Designing a minibinder for a PqqD family chaperone

The binding site on the lasso peptide biosynthesis PqqD family chaperone from Paenibacillus posed a mixed chemical problem. Its strands offered backbone groups in need of hydrogen-bond partners, alongside nonpolar side chains to be shielded from water, while its neighbouring helices combined hydrophobic residues with acidic ones. A small binder had to suit all of these with a single chain.

Target sequence: MMANGTLTMGHIIAQTKGNLVSNMDNDKVLMSINSGKYYNLGGIGGKIWELIETPVSVEEIVAALTVEYEVGTAECSSQVLAFLHNLLQEQLIEANVGAGIHSK

Starting minibinder, 81 residues: SAYESGDYLITQEVLRNPEAEEDEDELDALYVRIEVFRREGGRLRKIAEFDIPYTIWVEMSANFPRGVYIDLSDFLWRPRQ

Predicted starting complex, target first:
Amino acid sequence: MMANGTLTMGHIIAQTKGNLVSNMDNDKVLMSINSGKYYNLGGIGGKIWELIETPVSVEEIVAALTVEYEVGTAECSSQVLAFLHNLLQEQLIEANVGAGIHSK
Amino acid sequence: SAYESGDYLITQEVLRNPEAEEDEDELDALYVRIEVFRREGGRLRKIAEFDIPYTIWVEMSANFPRGVYIDLSDFLWRPRQ
Repeated sequence: MMANGTLTMGHIIAQTKGNLVSNMDNDKVLMSINSGKYYNLGGIGGKIWELIETPVSVEEIVAALTVEYEVGTAECSSQVLAFLHNLLQEQLIEANVGAGIHSK
Repeated sequence: SAYESGDYLITQEVLRNPEAEEDEDELDALYVRIEVFRREGGRLRKIAEFDIPYTIWVEMSANFPRGVYIDLSDFLWRPRQ
């Protein structure tokens, strides 16, 4: 299912399956078995990939990055959302609205 | 084998797992080492390595005979002290 709408700070981000990781330097490179593509995430993108090894919100990603890097929240949010959008389009991640929706 | 994608060189070598049992199916004992290099000032620097089972590689290669390399590294922030 193609993701609908724009990613928001409340979305929960998780890695999809079939993505192998190489950690040779600070940079991370992924290989998708499902598409035969290779992705250079760089150092900071690699850090984001590590943060989403368990499902976390975009807000939590931004909070963690602003602690570690010299960047303000607004700039961090904007660039993180753009980066995650690219990962979503490549089907490297999935994004879900938070909270369970069980009506019962 | 080897192919180039922009400033990147990707190599693939079929290897046998040295710990494979003698009675193991020969194909199950094989893996493919994929190495990714980037050209930097006339030298190649190895930036990634993947070892995948041979049978997985055959299926991937049949569907995607040439891998595509995509650079998503775009952050310029400095670490805090």

All structures and changes in binding described here were computed, and none was checked by experiment. A script chose the substitutions, and each mutant was made from and compared with the working design, meaning the best one up to that point. Substituted positions always belong to the binder.

Changing E to I at position 49, in strand 4, left predicted affinity about the same. Both residues made a backbone hydrogen bond to target S22. A bond made by the main chain can survive a change from a charged to a nonpolar side chain, which probably explained the tolerance. The substitution was not kept.

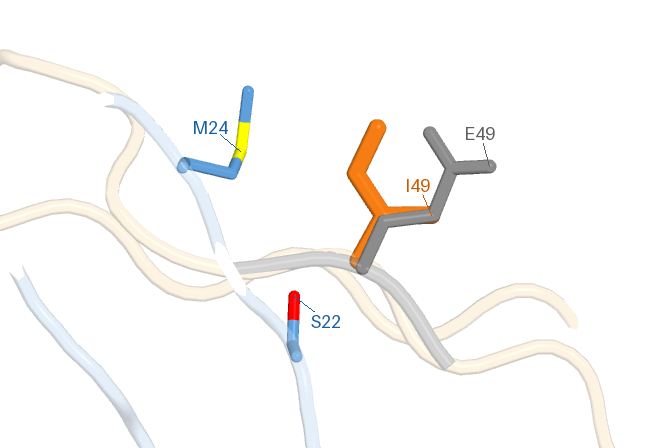
E to I at position 49 is shown with target S22 and M24, with the old side chain in gray, the new one in orange and target residues in blue. The close-ups each come from a single predicted structure, whose polar contacts are dashed; the description keeps to bonds found in a majority of the models.

With S to P at position 61, in helix 1, the mutant was predicted to bind worse. Serine had no steady target contact, and proline rested against target N34. Binder F64, however, lost target N34 and S35, even as binder L72 gained target F83 and N86. Proline lacks an amide hydrogen and restricts the backbone, so it may have disturbed the helix and the following loop. Serine stayed.

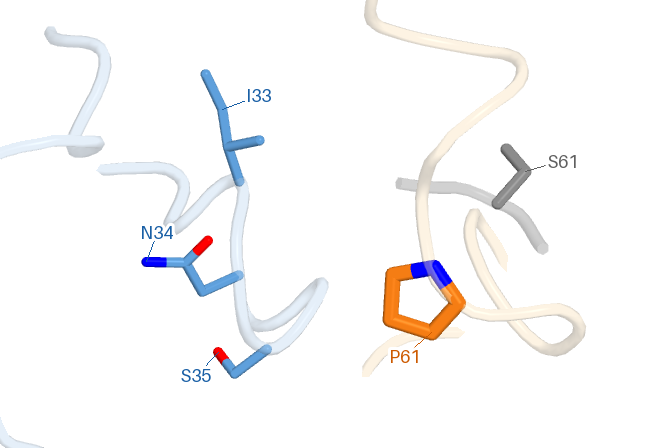
S to P at position 61 is shown near target I33, N34 and S35, with the old binder laid onto the new pose.

Two loop substitutions came together, V to E at position 68 and L to D at position 76, and predicted affinity increased. Binder E68 kept valine's backbone hydrogen bond with target Y38 but not the one with G36. Binder L76 had no steady partner, whereas D76 lay near the like charge of target E75. These contacts did not explain the gain, and neither substitution could be credited alone. The double mutant became the working design.

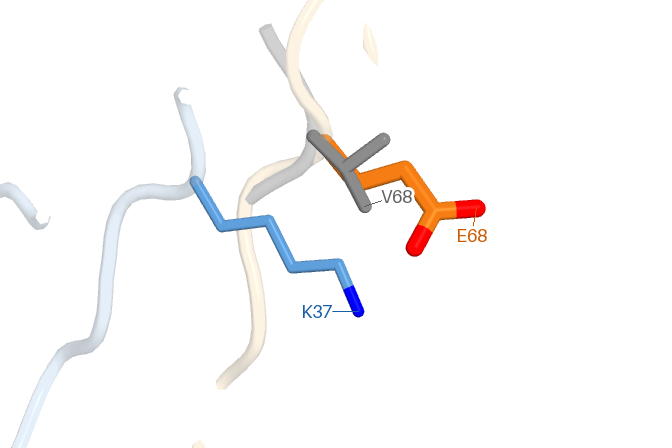
V to E at position 68 is shown beside target K37.

S to P at position 61 was then tried on this new background, and predicted affinity decreased sharply. Where serine had made no steady contact, proline only grazed target residues I33 to G36. Binder M60 lost target G36, and binder F64 exchanged target N34 and S35 for M31 and Y38. Both proline mutants thus drew F64 away from the same target loop, a plausible shared cause. The mutant was dropped.

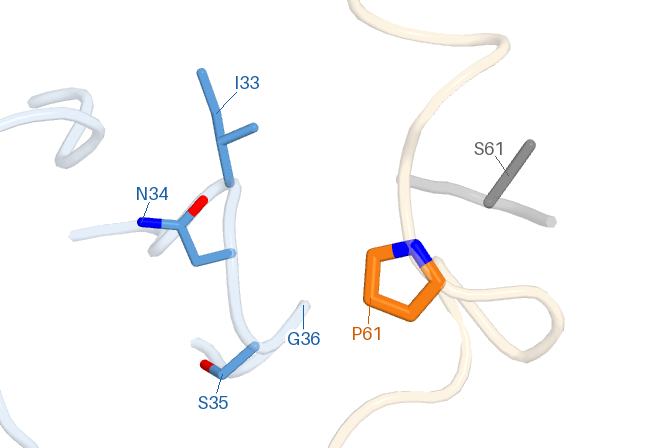
S to P at position 61 is shown with target I33 to G36, with the old binder superimposed on the new pose.

F to R at position 64, in the loop after helix 1, was expected to hurt binding. The phenyl ring had lain against target N34, S35 and G36. Arginine touched S35 and hydrogen-bonded to the backbone of N34, but that bond apparently did not replace the broad, flat contact of the ring. Phenylalanine was retained.

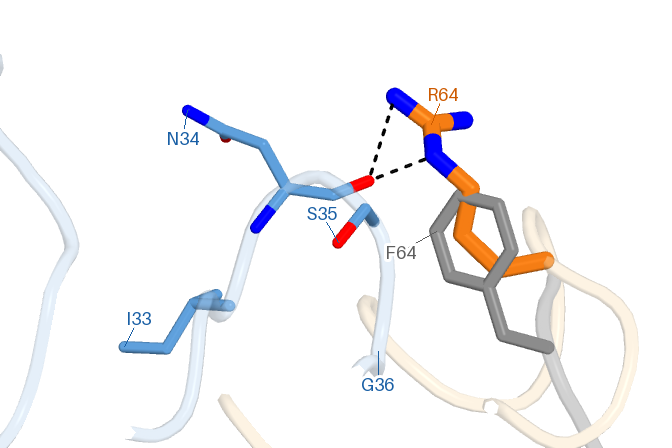
F to R at position 64 is shown against target I33, N34, S35 and G36.

With I to V at position 47, in strand 4, predicted affinity hardly moved. Isoleucine had only brushed target S22, M24 and V29, and valine still brushed the latter two, so there seemed to be little to lose. Elsewhere, binder D71 gained a hydrogen bond to target N40 and binder L72 reached target Y39. The working design was unchanged.

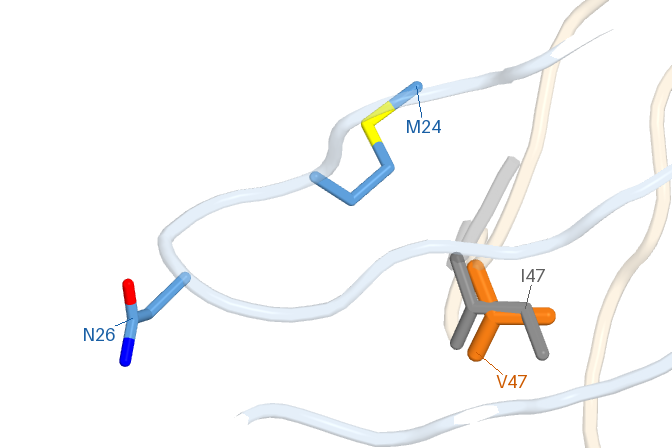
I to V at position 47 is shown near target M24 and N26.

The mutant with F to L at position 75, in the C-terminal loop, was predicted to bind about as well as the working design. Leucine kept the ring's contacts with target helix residues I44, Q79 and F83, while giving up G45 and I48. A smaller hydrophobic side chain appeared sufficient here, but it was not adopted.

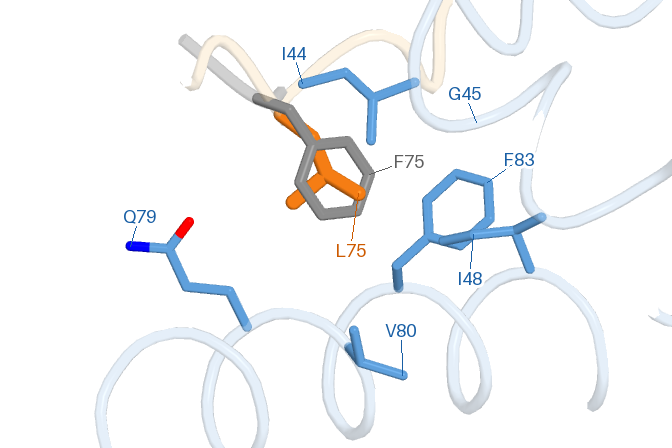
F to L at position 75 is shown among target I44, G45, I48, Q79, V80 and F83.

Combining I to N at position 34, in strand 3, with M to Y at position 60, in helix 1, greatly decreased predicted affinity. Binder I34 had packed against target M31 and Y38, whereas asparagine offered only a hydrogen bond to Y38. Tyrosine kept methionine's contact with target I33 but lost M31 and G36. Removing nonpolar cover from target M31 was a likely cost, although the two effects could not be separated. Neither substitution was kept.

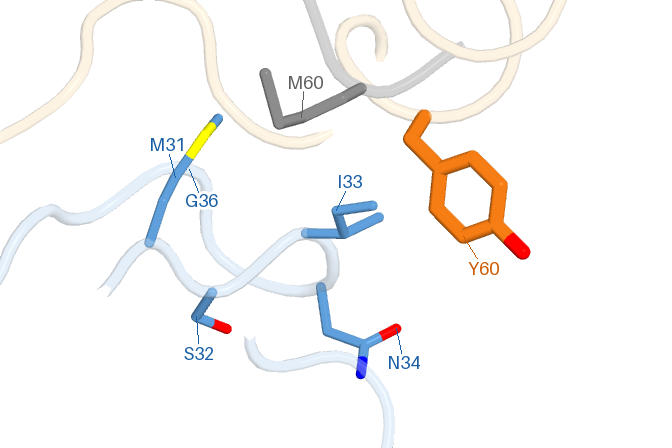
M to Y at position 60 is shown with target M31, S32, I33, N34 and G36.

A to V at position 48, in strand 4, together with R to K at position 80, near the C terminus, was predicted to make binding much worse. Valine added target S22 to alanine's contact with V29. Lysine stayed against target E68, Y69 and E70, but of arginine's hydrogen bonds to the backbone of target T66, V67 and Y69, it kept only the first. Arginine's branched guanidinium group can bridge carbonyls more widely, which may have mattered, though crowding by valine was also possible. The pair was discarded.

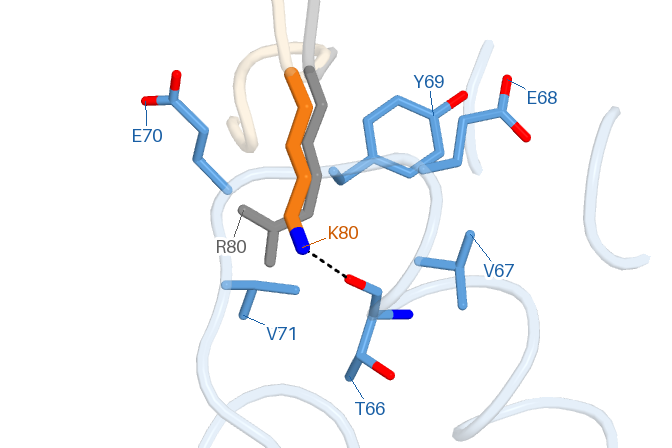
R to K at position 80 is shown beside target residues T66 to V71.

S to V at position 73, in the loop after strand 5, made no appreciable difference to predicted affinity. A backbone hydrogen bond with target N40 gave way to packing against the same residue, and binder L72 picked up target Y39. These changes may have offset one another. Serine remained.

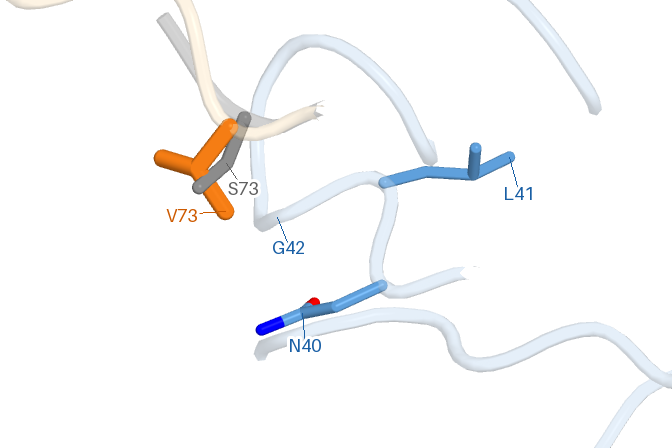
S to V at position 73 is shown with target N40, L41 and G42.

With F to L at position 50, in strand 4, predicted affinity decreased. The ring had spanned target L20, V21, S22, V29, L30, M31 and Y38, while leucine reached only L20, V21 and S22. Binder I34 also lost target M31. Leucine was presumably too small to cover this largely nonpolar face of the target's strands, and F50 stayed.

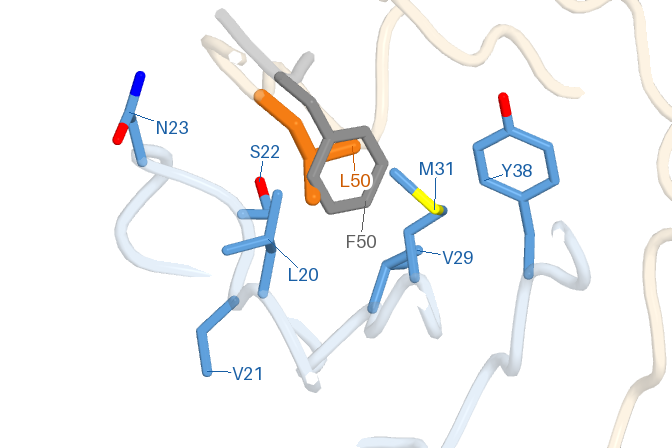
F to L at position 50 is shown with target L20 to N23, V29, M31 and Y38.

L to F at loop position 72 was expected neither to help nor to hurt. Phenylalanine preserved the backbone hydrogen bond with target N40 and the contact with L41, and added target Y39, F83, N86, L87 and E90. The contacts did not explain why this wider footprint brought no predicted benefit. Leucine was kept.

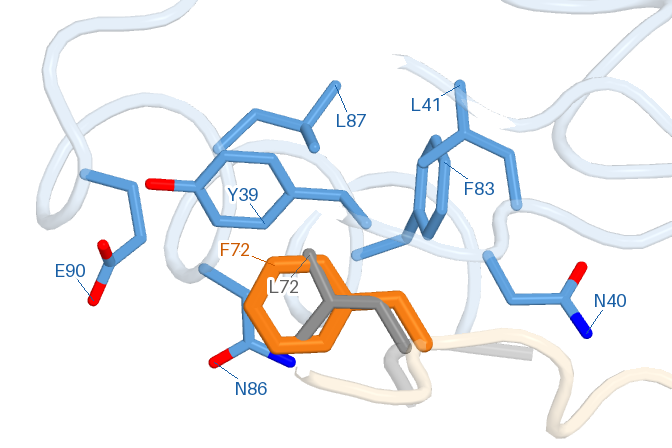
L to F at position 72 is shown among target Y39, N40, L41, F83, N86, L87 and E90.

A mutant carrying M to L at position 60 and W to E at loop position 77 was predicted to bind worse. Leucine held on to target M31 and I33, losing G36. Tryptophan had nestled among target I44, L65, Y69, V71, C76 and Q79 and hydrogen-bonded to Q79, but glutamate found no steady partner. Nearby binder residues L72, F75 and R78 each lost a contact, while binder R45 and I47 gained some around target D27. Vacating the mostly hydrophobic pocket seemed the likelier cause, though it was not tested alone. Both substitutions were dropped.

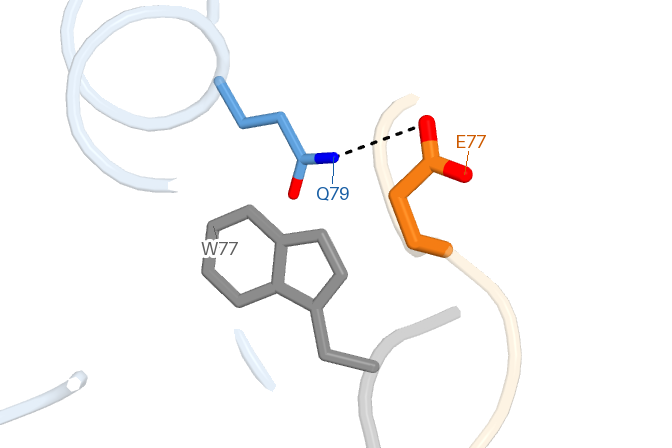
W to E at position 77 is shown with target Q79, with the old binder laid onto the new pose.

A to W at position 48 with L to N at position 72 produced a large decrease in predicted affinity. Tryptophan met target S22 and Y38 in place of V29, hydrogen-bonding to S22. Binder V36, K46 and E49 lost their respective contacts with target Y38, M24 and S22, suggesting that the bulky ring displaced the strands. Asparagine kept the backbone bond with target N40 but traded L41 for F83. Either substitution could have contributed, and neither was carried forward.

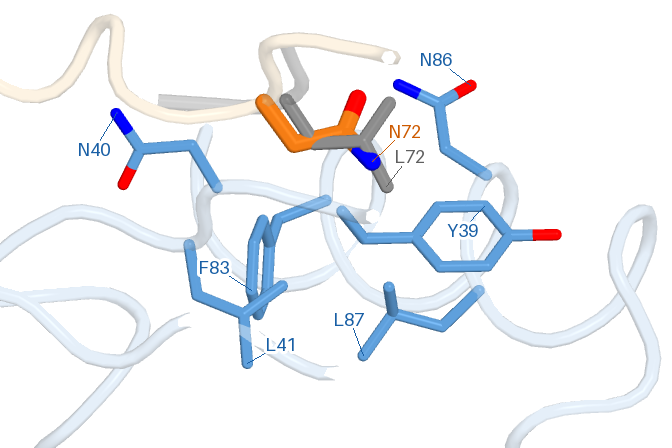
L to N at position 72 is shown with target Y39, N40, L41, F83, N86 and L87.

After D to N at position 71, in strand 5, predicted affinity was essentially unchanged. Both residues only skimmed target N40, so the charge seemed unimportant. Binder L72 gained target Y39, and binder S73 gained packing and a hydrogen bond with target L41. Aspartate stayed.

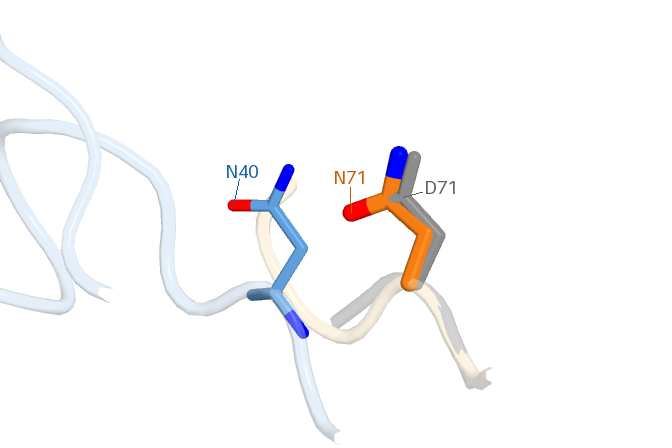
D to N at position 71 is shown beside target N40.

I to M at position 52, in strand 4, was predicted to be roughly neutral. Methionine kept the contact with target M31 and added L20, while binder I34 lost M31, perhaps an even trade in nonpolar packing. Isoleucine was retained.

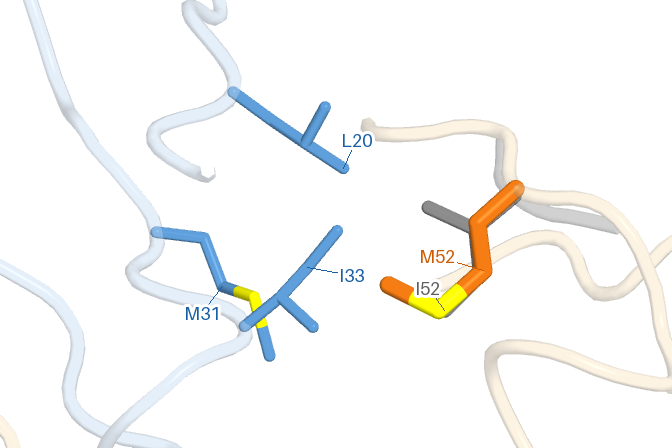
I to M at position 52 is shown with target L20, M31 and I33.

Pairing W to S at position 77 with R to H at position 80, both in the C-terminal loop, was expected to hurt binding. Serine made no steady contact in place of tryptophan's packing among the target helices. Histidine lost arginine's hydrogen bonds and packing along target T66 to E70 and merely grazed E75. Binder L72, F75 and R78 again lost target L41, G45 and E70 respectively, while binder R45 and I47 gained contacts around target D27. The same shifts had accompanied glutamate at position 77, suggesting that tryptophan anchored this loop, although the share due to histidine was unknown. Neither substitution was adopted.

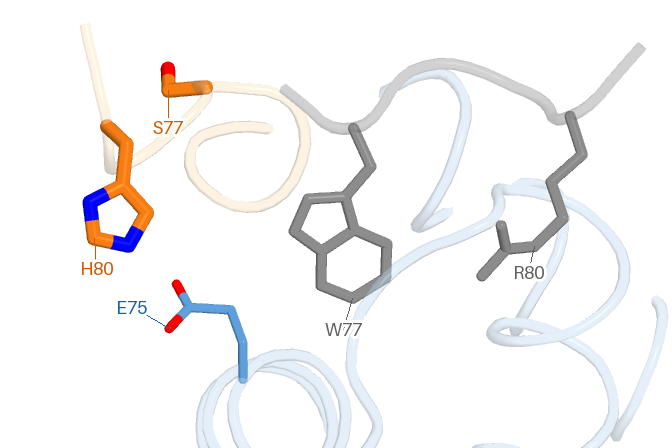
W to S at position 77 and R to H at position 80 are shown with target E75, with the old binder superimposed on the new pose.

With Y to I at position 69, in strand 5, the mutant was predicted to bind better. Tyrosine had touched target Y38 and N40, and isoleucine touched only Y38. Binder Y8 now hydrogen-bonded to target N40, binder I47 and L72 gained target V29 and F83 respectively, and binder K46 lost target M24. The smaller, beta-branched residue may have suited the strand while making room for Y8. The substitution was kept.

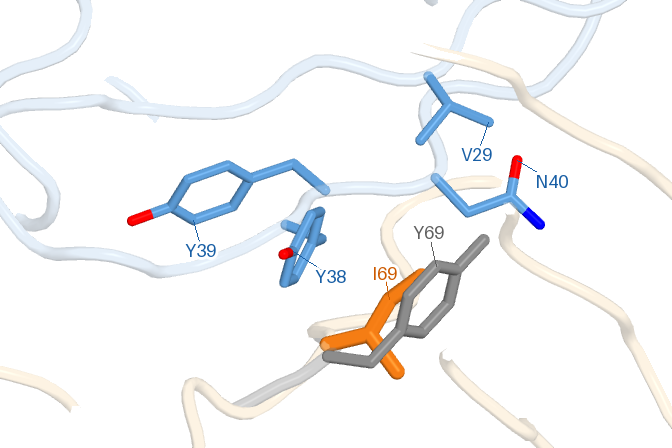
Y to I at position 69 is shown with target V29, Y38, Y39 and N40.

The best design overall carried V to E at position 68, Y to I at position 69 and L to D at position 76. It was predicted to bind far better than the starting minibinder, and its interface was modelled with confidence.

Final minibinder: SAYESGDYLITQEVLRNPEAEEDEDELDALYVRIEVFRREGGRLRKIAEFDIPYTIWVEMSANFPRGEIIDLSDFDWRPRQ

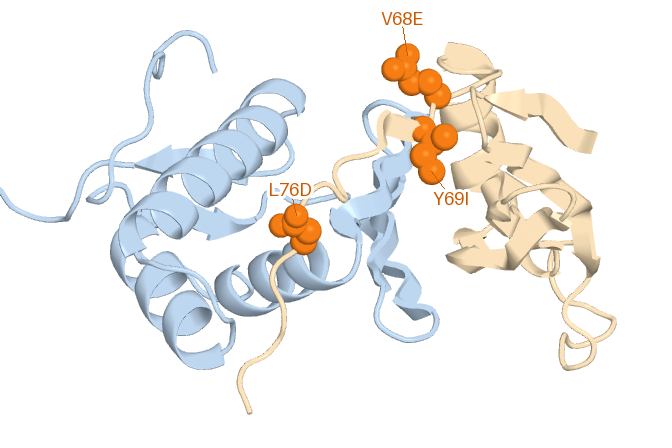
The whole final complex is shown with the target in pale blue, the binder in pale orange and the substituted side chains E68, I69 and D76 as orange spheres.

For this target, the predictions favored a binder that paired its backbone with target Y38 and N40 through positions 68, 70 and 72, and covered the nonpolar surfaces on either side. On the target's strands, that meant a large aromatic ring at binder position 50, supported by hydrophobic side chains at 34, 52 and 60 around target M31. Isoleucine was preferred to tyrosine at binder position 69, and phenylalanine to arginine at 64. Against the target's helices, the favored binder had a hydrophobic residue at 75, tryptophan filling the pocket at 77 and arginine bonding to backbone carbonyls at 80. Acidic residues at 68 and 76 were favored as a pair, for no clear reason, while positions 47, 49, 71 and 73 tolerated the changes tried.

The predictions argued against proline at binder position 61 and against shrinking the ring at 50 to leucine. On the evidence of double mutants only, they also discouraged a polar residue at 34 or 72, tyrosine at 60, added bulk at 48, and replacing W77 or R80.